Designing a nanobody against a Streptomyces nuclear transport factor 2 family protein

The target, possibly one domain of the full protein: MLLSGTALGFPSESKTAGVGVVPAATGAPSAPSPSPDTEGAAQTPEEQRNSAAVREAFQRWEGGGSFYDILTDDAVWTITGSSPIAGTYTSRQQFLDEAIEPLSERLSVFVKPTVRGLWVDGDTVFAQWDGHGVAKDGQPYDNTYSWILHMKDGRVTSAVAFFESSVVTDLWERVPGSN

The starting nanobody: EVQLQASGGGLVQAGGSLRLSCAASGRTSSIYAMAWFRQAPGKEREFVTAISRSGRSTSYTDSVKGRFTISRDNAKNTVYLEMNSLKPEDTAVYYCATIEGFGPLDPSLLDEANYWGQGTQVTVSS

Backbone model:
């Protein structure tokens, strides 16, 4: 599930989403792939605003705060796959209470993100990131994530999240929650 | 961006009870947990108790278990600390704090707290 935003051109100043996917090389020694953190030039003002808002939310999280302040109160968050937290959550509060807090209860160090790529196409932001934490039994929690975030007025109104379900299922089997 | 108002302290005889409250205002949507700490004269500030935003997770330092109860009222963005069977050793300034990041509810929250209230004095006479 990866959609490059607007097409890249040369010169790319007047248009584009950035790229986080390395294009296939045709004999070149390195593909021109911009850093995920410096996402493309020539985006619309809306795209610039959306990309900046999501980048700032990840920066808050990396600094010990919460990503999820960016969600609207009635945001719809869908976790795909087969993990114990898979499903659709129909408000920020439900999502935090029923998905994130049960995950947090099993960790002695909560998930810290490392952003690998962030792309935008109109009101949709795509984020690829790795998460690292430590479970209460002392073992690492390592997962990889792909988020599709739908934006309005700088806030996330819905999202679809992919991650490796077996990692979360394994955590649930090894470490009980508070209830 | 978050303001915290702690209240409810006072002077009470040993064995008595008090109820503290901590009201949060401002950008409260980012709060994951709220905690109470206390600081006796000449001592370092120490963790007392915490509660998650949902209320499903709570934690207490050993010396207050069974005597103190933390609770919350989501409609008022307020947490409460019911203190029963108070002892002279409970004498301290009690501070509330907010935590934005998810994580364990334990003494490490002292280093994780984002915003602090001004504190409220609790004095337990023998």
């Amino acid at each position: 599930m990866l959609l490059s935003g607007t097409a890249l051109g040369f010169p790319s100043e007047s248009k584009t989403a950035g790229v986080g996917v390395v294009p296939a090389a045709t004999g070149a020694p390195s593909a021109p792939s911009p850093s995920p953190d410096t996402e493309g030039a020539a985006q619309t003002p809306e795209e610039q605003r959306n990309s900046a808002a999501v980048r700032e939310a990840f920066q808050r999280w990396e600094g010990g705060g919460s990503f999820y302040d960016i969600l609207t109160d009635d945001a719809v968050w869908t976790i795909t796959g087969s993990s114990p937290i898979a499903g659709t959550y129909t408000s920020r509060q439900q999502f935090l209470d029923e998905a994130i807090e049960p995950l947090s209860e099993r960790l002695s160090v909560f998930v810290k993100p490392t952003v690998r790529g962030l792309w935008v196409d109109g009101d949709t932001v795509f984020a690829q990131w790795d998460g690292h934490g430590v479970a209460k039994d002392g073992q690492p929690y390592d997962n990889t994530y792909s988020w599709i975030l739908h934006m309005k007025d700088g806030r996330v109104t819905s999202a679809v999240a992919f991650f490796e379900s077996s990692v979360v299922t394994d955590l649930w089997e090894r470490v009980p929650g508070s209830n | 961006e978050v303001q915290l108002q702690a209240s409810g302290g006072g002077l009470v005889q040993a064995g008595g009870s008090l109820r503290l409250s901590c009201a949060a205002s401002g950008r409260t949507s980012s709060i994951y947990a709220m905690a109470w700490f206390r600081q006796a004269p000449g001592k370092e500030r120490e963790f007392v108790t915490a509660i998650s935003r949902s209320g499903r997770s709570t934690s207490y330092t050993d010396s207050v278990k069974g005597r103190f109860t933390i609770s919350r009222d989501n409609a008022k963005n307020t947490v409460y600390l019911e203190m029963n069977s108070l002892k002279p050793e409970d004498t301290a300034v009690y501070y509330c704090a907010t935590i934005e990041g998810f994580g364990p509810l334990d003494p490490s929250l002292l280093d994780e707290a984002n915003y602090w209230g001004q504190g409220t004095q609790v004095t337990v006479s023998s």

The site combines helical target residues, including D69, R92, L96, D97, I100, E101 and E105, with loop residues such as G64, G65, S66 and F110. All structures and binding outcomes here are computed, and none has been measured. Both chains are numbered sequentially, without antibody numbering. Mutations are always in the nanobody, and each trial is compared with the working design, the best so far.

Problem: What does S30->G/R53->Y/F102->M do to the starting design?

Solution: It ranks far worse. These residues of CDR1, CDR2 and CDR3 originally rest against target D69, Q93 and a pocket formed by L96, I100, E101, S104 and F110, respectively. The variant has no reliable pose, and no single mutation can be blamed.

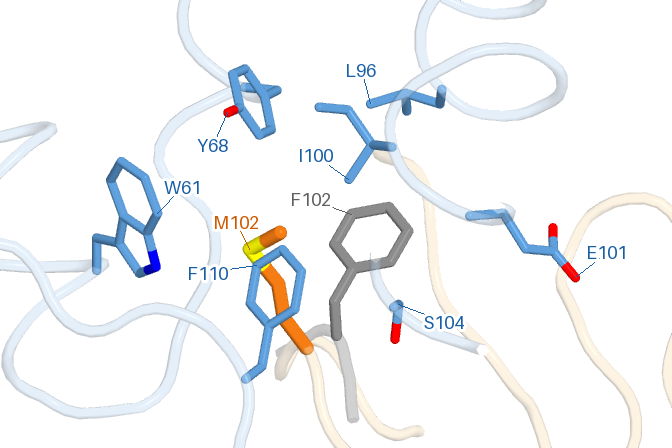
F102->M laid onto the earlier pose near target L96, I100 and F110, with the old side chain gray, the new orange and target residues blue. Dashes in these pictures mark polar contacts in a single prediction; the text counts only contacts that most of the models share.

Problem: How does E100->L in CDR3 fare?

Solution: Predicted affinity decreases. The glutamate only grazes target G64, G65 and S66, and leucine grazes just S66. These faint contacts explain little, though a greasy side chain may be poorly suited to this polar edge.

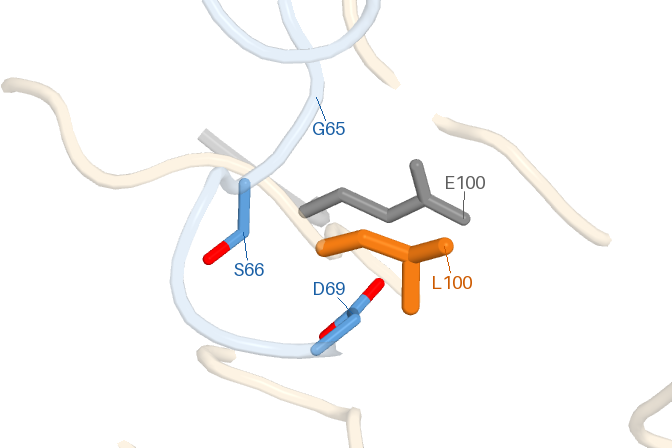
E100->L with target G65, S66 and D69.

Problem: What follows from R27->K/R56->K/F102->V?

Solution: The ranking is about level, so the starting design stays. Position 27 loses its salt bridge to target D69, and position 56 its bridge to E105. Valine keeps only target I100 and F110 as pocket partners, while nanobody S57 gains a backbone hydrogen bond to target E101. Neither bridge nor the aromatic ring appears indispensable.

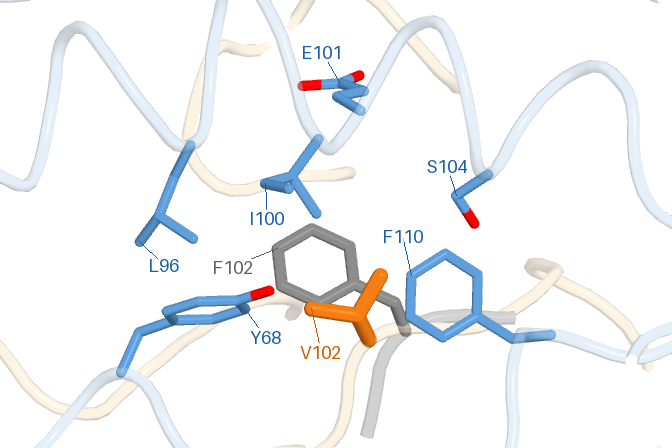
F102->V with target L96, I100 and F110.

Problem: What is the effect of G103->M in CDR3?

Solution: Computed binding goes down sharply. The glycine backbone hydrogen-bonds to target S104, whereas methionine yields no trustworthy pose. The loop may need glycine's flexibility or small size here.

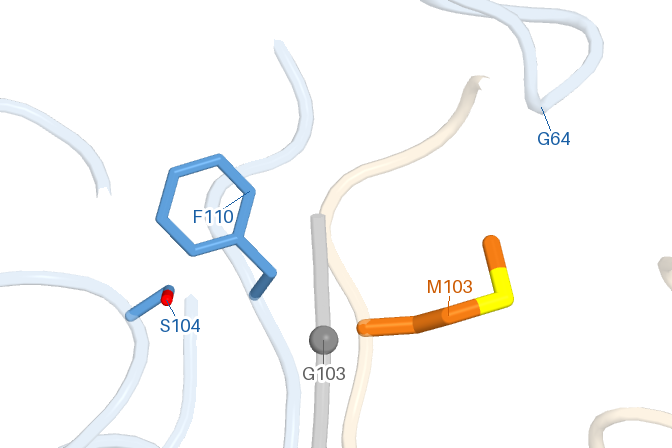
G103->M with target G64, S104 and F110.

Problem: How does the interface respond to S54->D in CDR2?

Solution: The modelled interface deteriorates badly. Serine lies against target D97 and hydrogen-bonds to E101. Aspartate would put a negative charge between two acids, and repulsion plausibly explains why no dependable pose emerges.

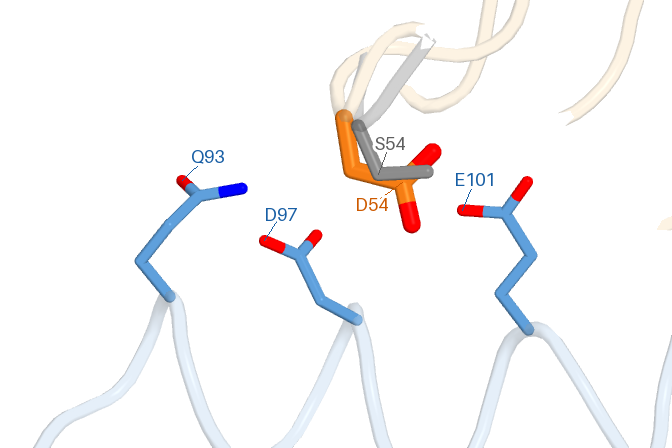
S54->D laid onto the earlier pose near target Q93, D97 and E101.

Problem: What happens with S29->A/Y32->F/G101->N?

Solution: The variant ranks far lower and its placement is uncertain. Beforehand, S29 hydrogen-bonds to target D69, Y32 leans on target E101, and G101 shares a backbone hydrogen bond with target G64. Two CDR1 hydroxyls vanish as CDR3 gains a side chain, and this trial cannot separate the effects.

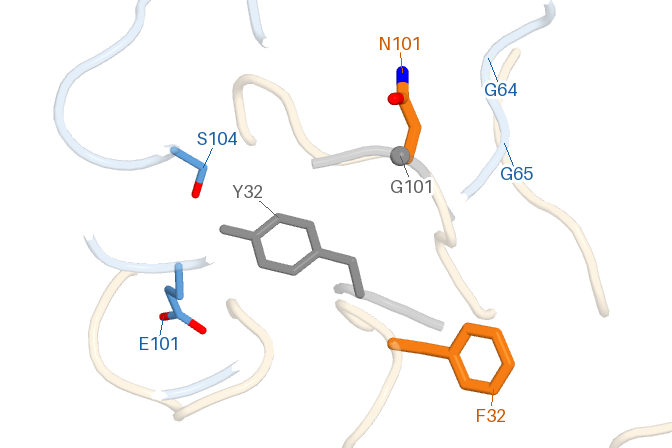
G101->N and Y32->F with target G64, G65, E101 and S104.

Problem: What does I99->K in CDR3 do?

Solution: Predicted affinity increases, and K99 enters the working design. Isoleucine has no lasting target contact, but lysine's long, amine-tipped side chain hydrogen-bonds to the backbone of target G64. Nanobody Y32 also leaves target E101 to pack on S66 and hydrogen-bond to S66 and D69, while S57 loses its bond to target E101. The gain may reflect this wider resettling.

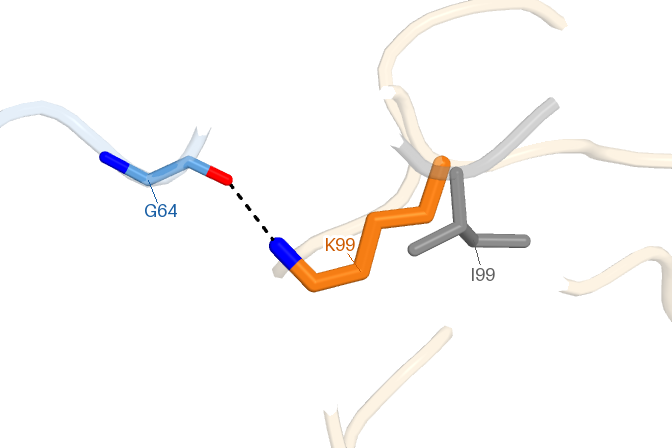
I99->K with target G64.

Problem: How does S29->R/S54->R/S57->G compare?

Solution: It ranks far worse, with no credible pose. In the working design, the S29 backbone bonds to target R92, S54 engages target D97 and E101, and S57 hydrogen-bonds to E105. Added bulk or lost hydroxyls could each be responsible.

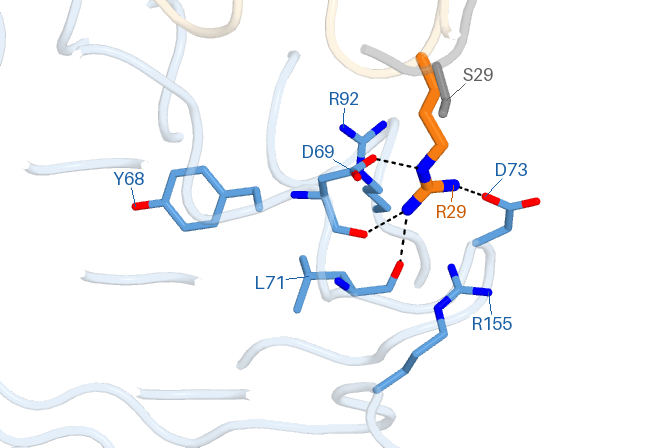
S29->R with target D69, D73, R92 and R155.

Problem: What about Y32->F alone?

Solution: Computed binding goes down steeply, and the pose becomes unreliable. Tyrosine packs against target S66 and L96 and hydrogen-bonds to S66 and D69. Phenylalanine lacks only the hydroxyl, so that group seems to anchor CDR1. Its removal may also have hurt the earlier triple mutant.

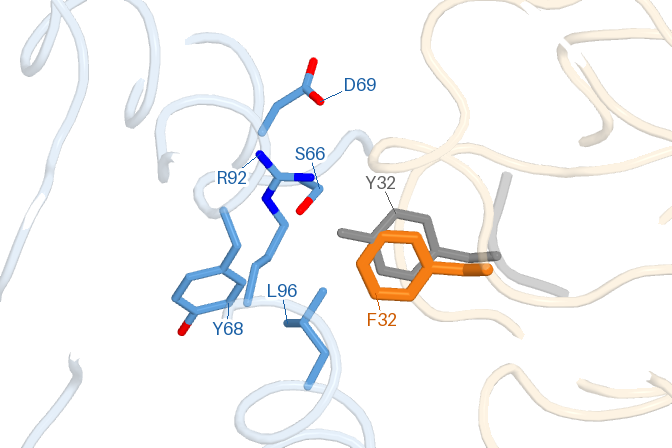
Y32->F with target S66, D69 and L96.

Problem: What comes of K99->R/E100->D/P107->D in CDR3?

Solution: Predicted affinity is essentially unchanged, and none is kept. Arginine preserves the bond to the target G64 backbone, as expected of another long donor. Position 100 still only brushes the target loop, and 107 makes no stable contact before or after. Nanobody Y32 loses its bond to target D69.

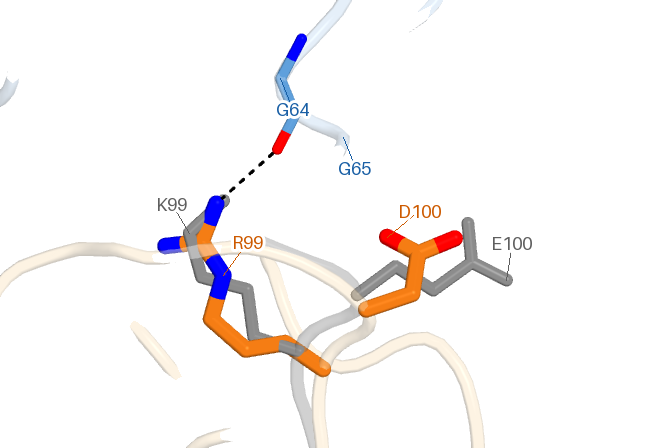
E100->D and K99->R with target G64 and G65.

Problem: How does S29->R/S54->G/G101->R fare?

Solution: The modelled interface deteriorates greatly, despite new contacts. R29 forms salt bridges with target D69 and D73 but sits near the like charges of R92 and R155. R101 packs on target G64 and bonds to the W61 backbone, and nanobody R27 bridges to target D69. However, G54 gives up serine's bonds to target E101, and Y32 loses its bonds to S66 and D69. Those losses and the repulsion may outweigh the gains.

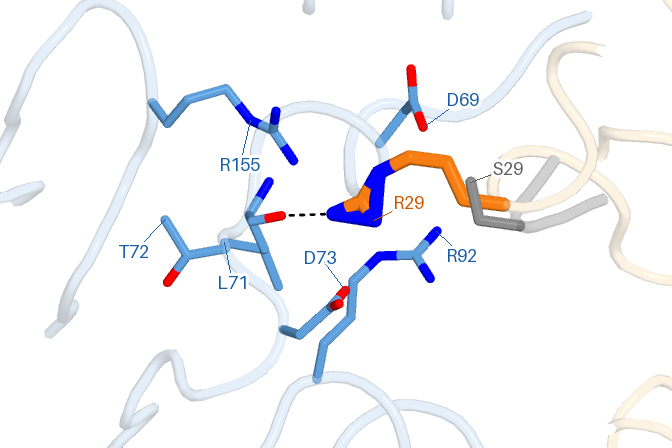
S29->R with target D69, D73, R92 and R155.

Problem: What does F102->W do?

Solution: It ranks far lower, and no convincing pose is found. Phenylalanine fills the pocket around target L96, I100 and F110. Since the smaller valine was tolerated alongside other mutations, tryptophan is probably too large.

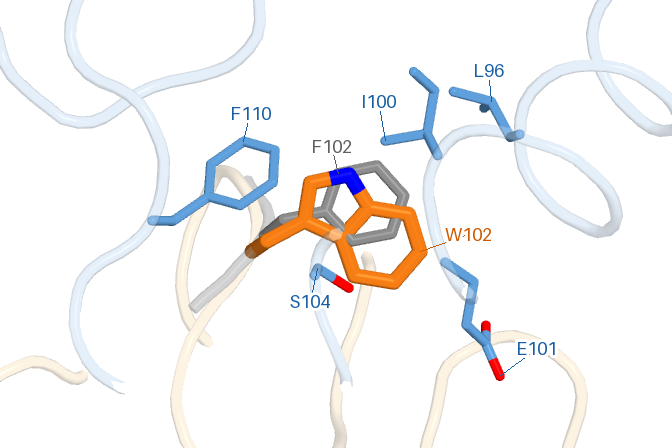
F102->W with target L96, I100 and F110.

Problem: What is the effect of R53->F in CDR2?

Solution: Predicted affinity decreases sharply, leaving the pose unresolved. Although close to positive target R92, the arginine now packs on L96, forms a salt bridge with D97 and bonds through its backbone to E101. A ring cannot replace that charge pairing, which might also bear on the earlier result involving R53->Y.

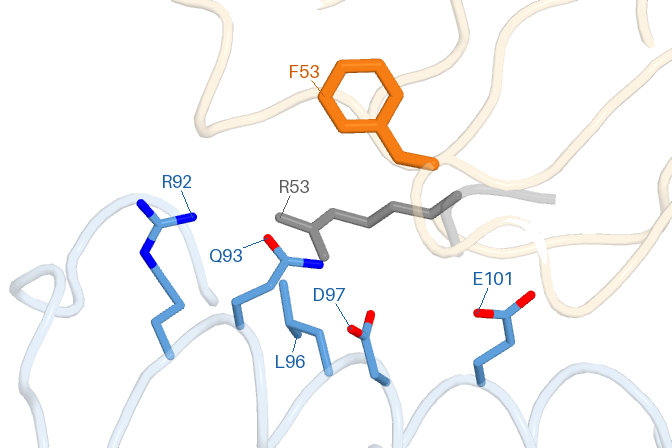
R53->F with target R92, L96, D97 and E101.

Problem: How does G101->N fare alone?

Solution: The modelled interface improves, and N101 is carried forward. Glycine by now barely reaches the target loop. Asparagine hydrogen-bonds to the target G65 backbone and packs against G65, S66 and F110, so a compact amide seems to suit this exposed backbone. Nanobody S30 gains a bond to target D69, while Y32 loses its own and K99 loses its bond to target G64. The same mutation appeared in a much poorer variant earlier, so its companions or background probably mattered there.

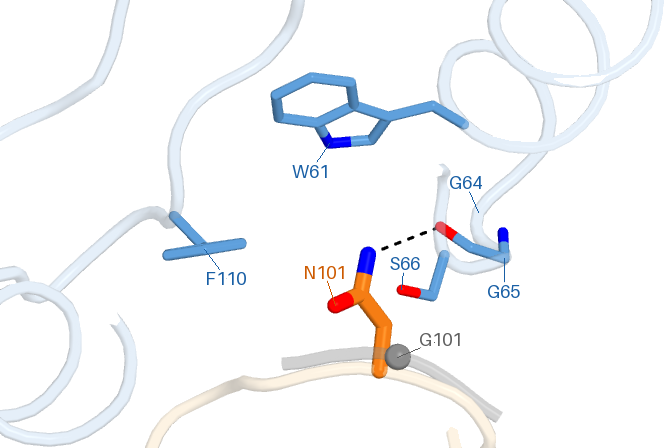
G101->N with target G64, G65, S66 and F110.

Problem: What follows from S29->D/E100->N/L110->V?

Solution: Computed binding goes up, and all three join the working design. S29 only skims target D69 and R92, whereas aspartate forms a salt bridge with R92. N100 stays at the fringe of the target loop, and nanobody position 110 has no persistent contact either way. The bridge is a plausible cause, but no variant isolates it.

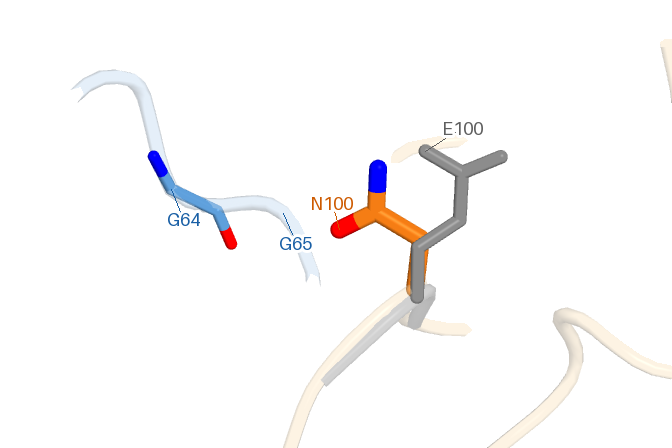
E100->N with target G64 and G65.

The best design carries S29->D/I99->K/E100->N/G101->N/L110->V, has a confidently predicted interface and ranks far better than the start.

Its sequence: EVQLQASGGGLVQAGGSLRLSCAASGRTDSIYAMAWFRQAPGKEREFVTAISRSGRSTSYTDSVKGRFTISRDNAKNTVYLEMNSLKPEDTAVYYCATKNNFGPLDPSLVDEANYWGQGTQVTVSS

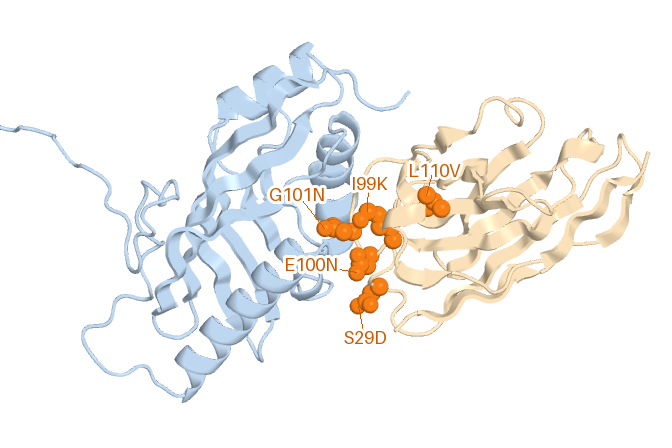
The final complex, with the target pale blue, the nanobody pale orange and side chains that differ from the start as orange spheres.

For this target, the predictions favor hydroxyls and positive charge in CDR2. Nanobody S52 and S54 bond to target E101, R53 pairs with D97, and R56 and S57 engage E105, though the R56 bridge seems dispensable. In CDR1, they favor tyrosine at 32 against target S66 and L96 and, less certainly, an acid at 29 facing R92.

In CDR3, they favor a long basic residue at 99, a polar one at 100 and asparagine at 101 beside the target's G64 to S66 loop. Position 102 suits a hydrophobic side chain no larger than phenylalanine against target I100 and F110, followed by glycine at 103. The predictions argue against phenylalanine at 32 or 53, aspartate at 54, leucine at 100, tryptophan at 102 and methionine at 103. Arginine at 29 is also suspect, although it appears only in combinations.